A phenylalanine on a helix of the target, with acidic and basic side chains nearby, is the landmark of this binding site. The target is a Ref family recombination enhancement nuclease from Vibrio, or possibly one domain of it, and the binder is a 65-residue minibinder. All structures and binding effects here are computed rather than measured, and they may be mistaken.

Target sequence: MKGRTPTAEEKRIMDAIGRLPCIACWLHGRENPVISLHHVFGRVGERAHAYVLPLCCYHHDTLLEADKRAQYPDMIPIHAKGKYGGKAQWKIHNGTETELLFKVYKLSGLPLELLENIYPQHSEH

Starting binder: NFLVKDSNGGYQTFTSEERKVVRRLLKIHEKKMAEIKRKEPGKVTKEEWDKLVEYRDFAKKILSQ

Each mutant is made from the best design so far and compared with it, and a substitution is carried forward only where stated.

Q: Binder D6, on the first strand, has no consistent contact with the target. What does D6L do?

A: The predicted effect is neutral. The leucine and binder F2 both come to rest against target W26, but these contacts bring no evident benefit.

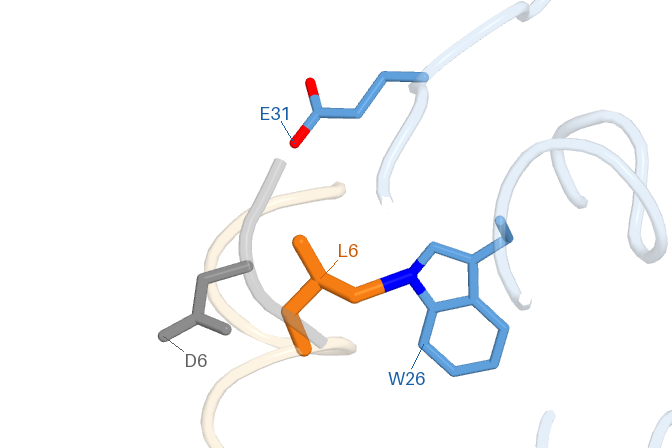
D6L near target W26 and E31, with the old binder laid onto the new pose, the old side chain gray, the new one orange and target residues blue. Here and below, any dashes link polar atoms that lie close in one sampled model; the description keeps to bonds found in a majority of the models.

Q: Binder I62, on the second helix, lies against the landmark, target F102. How does I62Q fare?

A: It comes out level in the prediction. The polar glutamine gives up the contact with the ring, which suggests that this end of the helix contributes little.

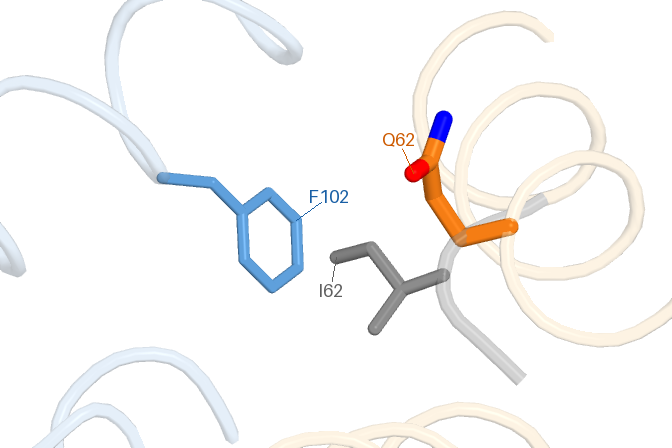
I62Q beside target F102.

Q: Binder V21, on the first helix, sits against target L112 and E113. What follows from V21G?

A: The mutant underperforms in silico. Glycine keeps neither contact. Lost nonpolar surface is the likely cost, and glycine's flexibility may also loosen the helix.

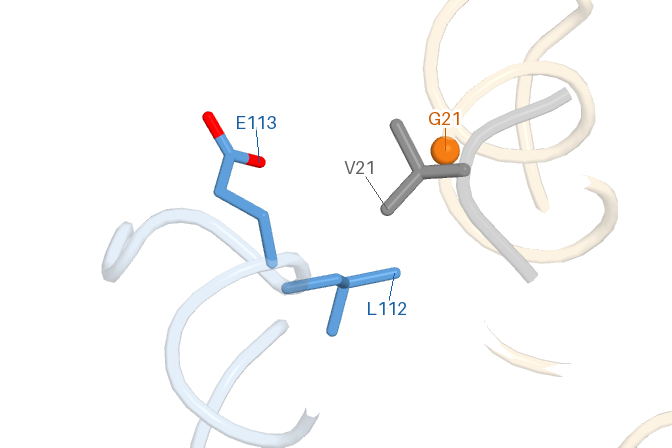
V21G with target L112 and E113.

Q: Binder F2, on the first strand, grazes target R30. What is the effect of F2R?

A: The prediction hardly changes. Arginine finds no lasting partner, and the phenylalanine probably has little to lose.

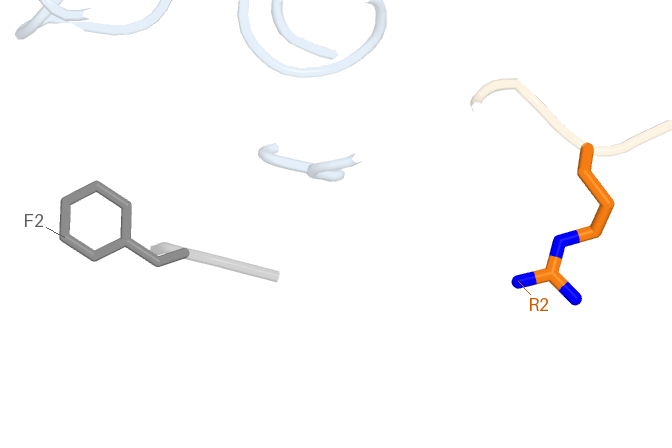
F2R, with the old binder laid onto the new pose and no target residue close enough to draw.

Q: Binder L52, on the second helix, rests against target Y119. What happens with L52Y?

A: The predicted effect is strongly negative. Tyrosine makes no stable contact, and the binder shifts. Binder L3 now meets target W26, and binder V22 and L25 meet target F102. However, binder E47 loses its salt bridge to target K87, while binder K51 and Y55 lose hydrogen bonds to target V40 and T98, respectively. The rigid ring is probably too bulky for the space leucine occupies.

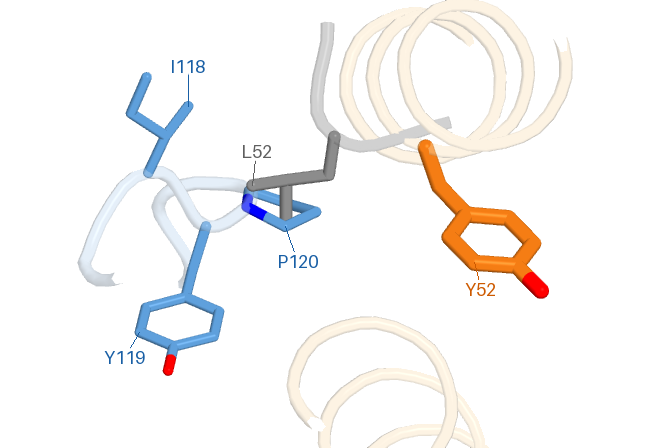
L52Y with target I118, Y119 and P120.

Q: Binder Q12, on the second strand, has no regular partner on the target. How does Q12M compare?

A: It comes out ahead in the prediction and becomes the best design so far. The binder repositions, with methionine lying against target K103, K106 and L107. Lysines have long hydrocarbon stems beneath their charged tips, so this patch plausibly suits a flexible, nonpolar side chain.

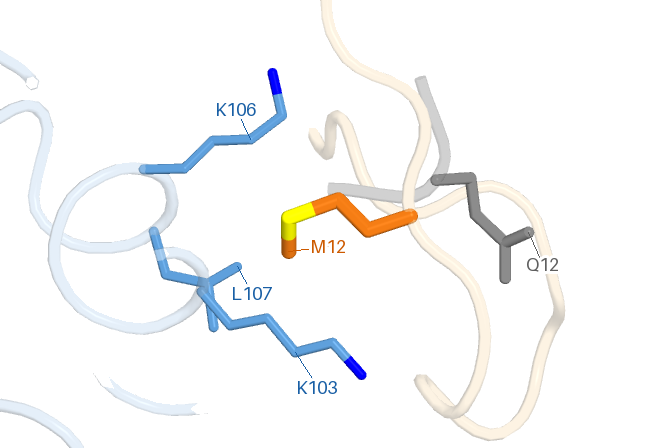
Q12M with target K103, K106 and L107.

Q: Binder Y55, on the second helix, contacts target T98, F102 and I118. It also hydrogen-bonds to the backbone of target L115 and, through its own backbone, to T98. What does Y55F do?

A: The mutant outperforms in silico, so Y55F is kept alongside Q12M. Phenylalanine trades the hydrogen bond to L115 for a nonpolar contact and preserves the rest. Elsewhere, binder S7 gains hydrogen bonds to target E99, binder D6 comes near that same acid, and binder M12 leaves target K106 and L107. The largely hydrophobic pocket may prefer a ring without a hydroxyl, though the new S7 bonds could also contribute.

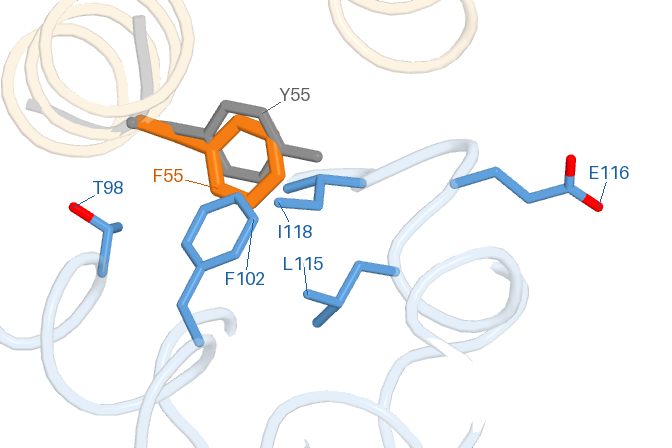
Y55F among target T98, F102, L115, E116 and I118.

Q: Binder S7, in a loop, now hydrogen-bonds to target E99 through both backbone and side chain. What comes of S7Y?

A: It falls far behind in the prediction. Tyrosine lies along a different stretch, target W26 to G29, and the E99 bonds disappear. Binder D6 loses a salt bridge to target K103, and binder N8 a hydrogen bond to the backbone of target H93, although binder M12 regains target K106 and L107. A small polar residue seems necessary to seat this loop.

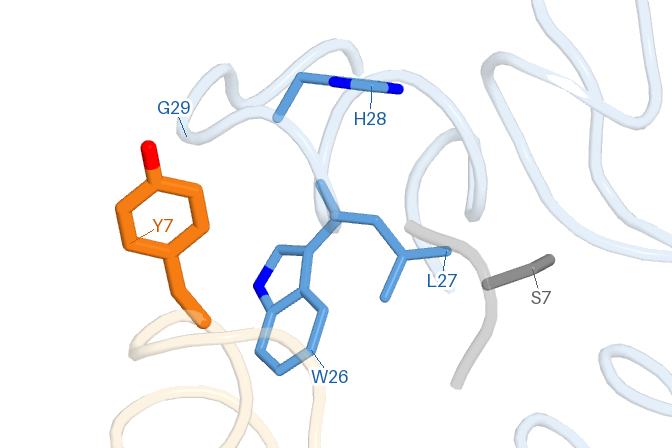
S7Y with target W26, L27, H28 and G29, the old binder laid onto the new pose.

Q: Binder E48, on the second helix, touches target P120. How does E48D perform?

A: About equally in silico. The shorter acid retains P120 and adds a hydrogen bond to target H122. Such a bond may do little more than replace one with water.

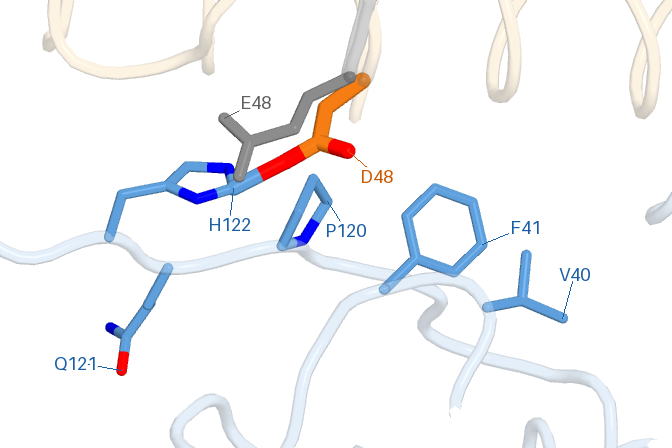
E48D with target V40, F41, P120, Q121 and H122.

Q: Binder E54, on the second helix, forms a salt bridge with target K91 and leans on target T96. What about E54D?

A: There is no appreciable predicted effect. Aspartate maintains both interactions, so either length of acid appears to serve.

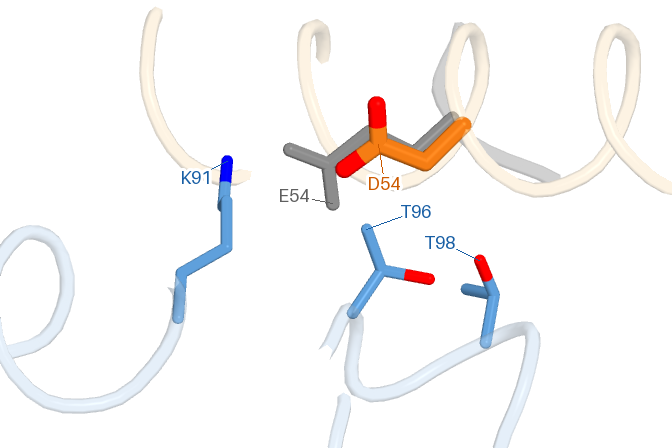
E54D with target K91, T96 and T98.

Q: Binder V21 still meets target L112 and E113 from the first helix. What does V21Y bring?

A: The predicted effect is negative. Tyrosine touches E113 but loses L112. Since glycine also loses that leucine, the position probably calls for a compact nonpolar side chain that fits against it.

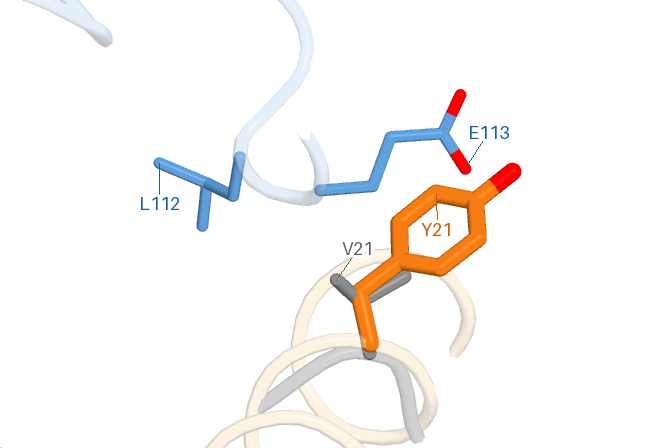
V21Y with target L112 and E113.

Q: Binder E47, on the second helix, lies along target K87 and forms a salt bridge with it. How does E47V turn out?

A: The prediction puts it on a par with the best design so far. Valine still touches the lysine without pairing with its charge, which suggests that the salt bridge is dispensable.

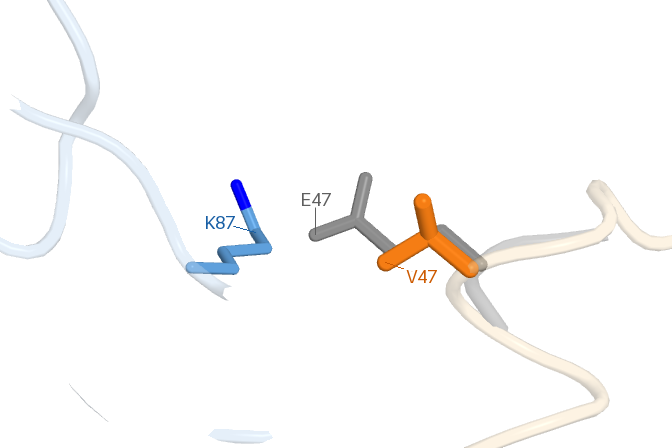
E47V beside target K87.

Q: Binder L52, on the second helix, now nestles against target F41, I118 and P120. What is the result of L52M?

A: It is roughly a tie in silico. Methionine retains only P120, so the contacts alone do not explain the outcome. Perhaps its flexible chain fits where tyrosine's ring cannot.

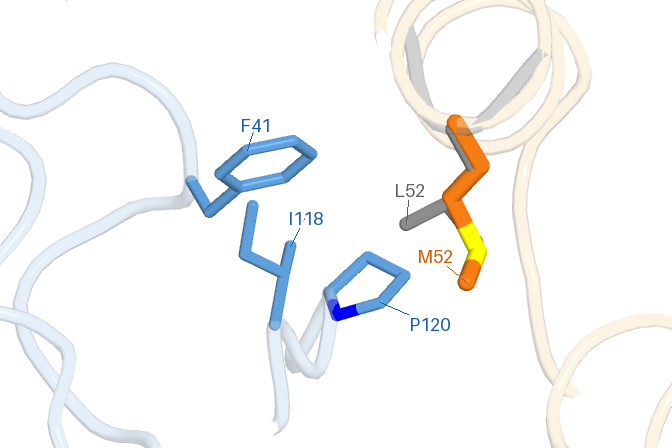
L52M with target F41, I118 and P120.

Q: Binder Y11, on the second strand, brushes target K103. What does Y11D do?

A: This mutant comes out behind in the prediction. Aspartate has no lasting contact of its own. Binder D6 moves away from target E99 and K103, and binder S7 loses its backbone bond to E99. Binder M12 regains target K106 and L107, and binder R24 pairs with target E113, without making up the difference. Aspartate is a poor strand former, so it may unsettle the neighbouring loop.

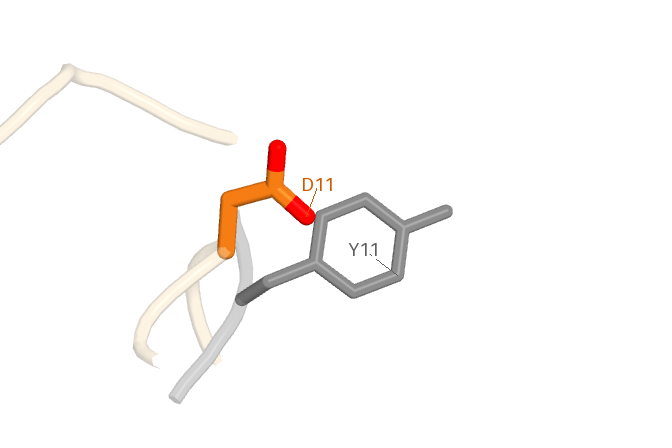
Y11D, with no target residue near enough to be shown.

Q: Binder L25, on the first helix, presses against target E113, L115 and E116. How does L25M fare?

A: It underperforms in silico. Methionine keeps L115 and E116 but exchanges E113 for target F102. Binder K51 loses close contact with target E97, and the hydrogen bond from binder N8 moves from the backbone of target H93 to that of N94. Leucine's branched shape may simply fit this surface better.

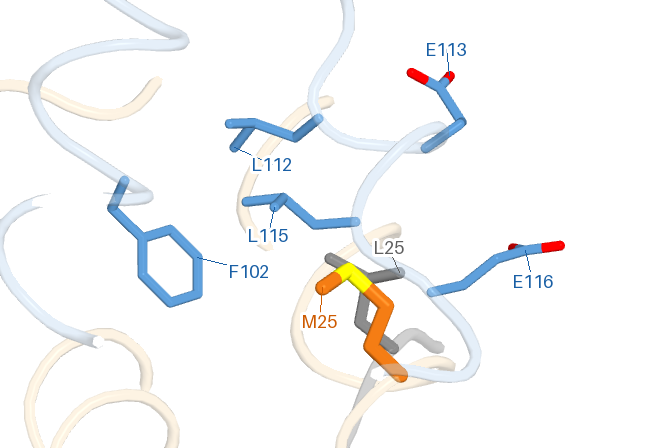
L25M with target F102, L112, E113, L115 and E116.

Q: Binder V44, in the loop between the helices, makes glancing contact with target P120. What changes with V44I?

A: Next to nothing in the prediction. Isoleucine only skims P120 as well, presumably sitting too far out for the extra carbon to matter.

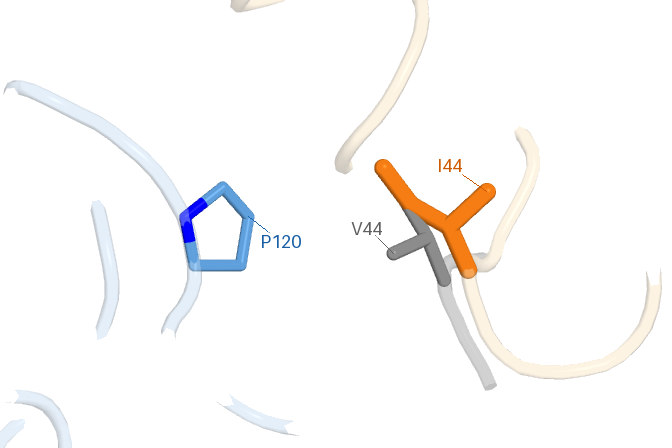
V44I beside target P120.

Q: Binder D6, on the first strand, now forms a salt bridge with target K103 while lying near the like charge of target E99. What is the effect of D6S?

A: The predicted effect is positive, and the substitution is carried forward. Serine gives up the salt bridge and lightly touches E99. Binder N8 shifts its hydrogen bond from the backbone of target H93 to that of N94 and gains contact with target G95. Relief of charge repulsion probably outweighs the lost bridge. That would also fit the neutral D6L, which removes the acid from a design in which it is not yet close to E99.

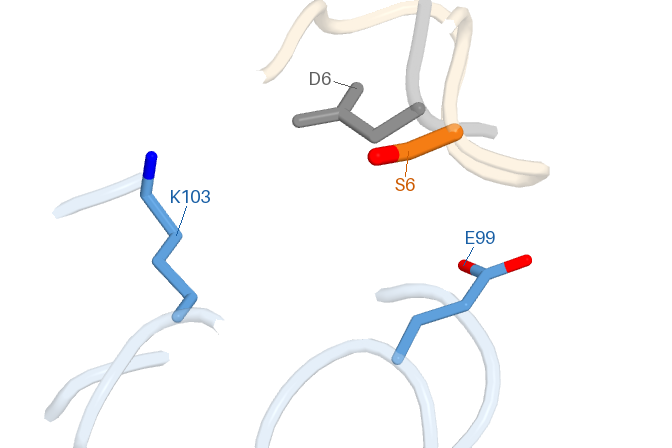
D6S with target E99 and K103.

Q: Binder V22, on the first helix, has only faint contact with target F102 and L112. What happens with V22A?

A: The mutant underperforms by a wide margin in silico. Alanine holds no contact, and the binder shifts, bringing its L3 against target R30, N32 and Y72. Binder S7 and N8 lose their hydrogen bonds to target E99 and N94. Valine's slight contacts cannot readily explain so large an effect; it may support the binder's own core and so keep the strands and helices aligned.

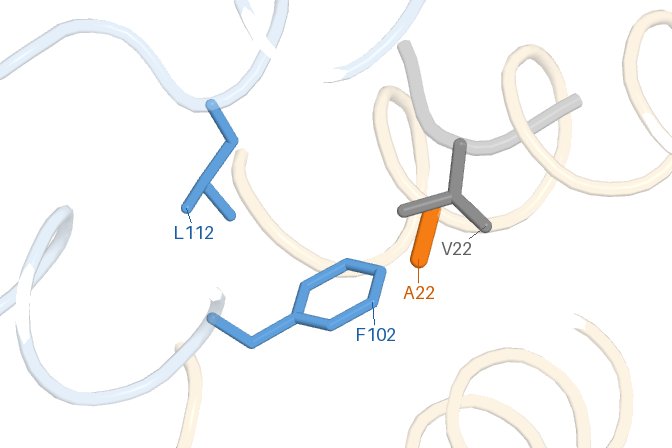
V22A with target F102 and L112.

The best design overall carries D6S, Q12M and Y55F, and it comes out far ahead of the start in the prediction, with a confidently modelled interface.

Final binder: NFLVKSSNGGYMTFTSEERKVVRRLLKIHEKKMAEIKRKEPGKVTKEEWDKLVEFRDFAKKILSQ

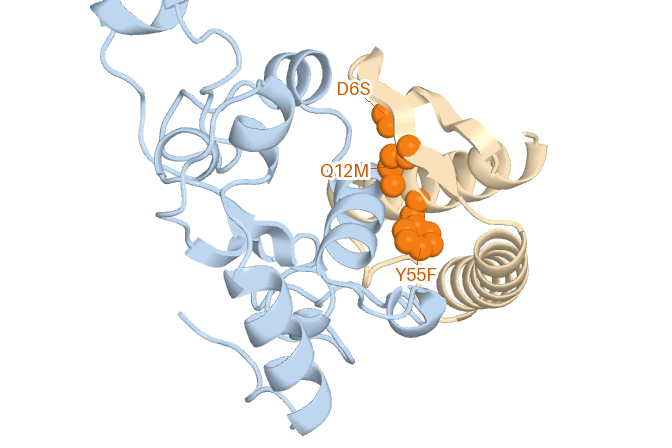
The whole final complex, with the target pale blue, the binder pale orange and the side chains that differ from the start as orange spheres.

The predictions favor a binder that covers the nonpolar surface around target F102, L112, L115 and I118 with closely fitting side chains: phenylalanine at binder position 55, leucine at 25 and valine at 21. Binder position 52, by target P120, takes leucine or methionine, and methionine at 12 suits target F102 and the stem of K103. Near target E99, they favor small, uncharged polar residues, with serine at binder positions 6 and 7. Binder V22 and Y11 are worth preserving despite their slight contacts, probably as structural support.

Binder positions 2, 44, 47, 48, 54 and 62 tolerate the substitutions tried, without predicted gain. The changes to avoid, on these predictions, are a bulky ring at binder position 7, 21 or 52, a smaller residue at 21 or 22, methionine at 25, and an acid at 11 or, when it lies beside target E99, at 6.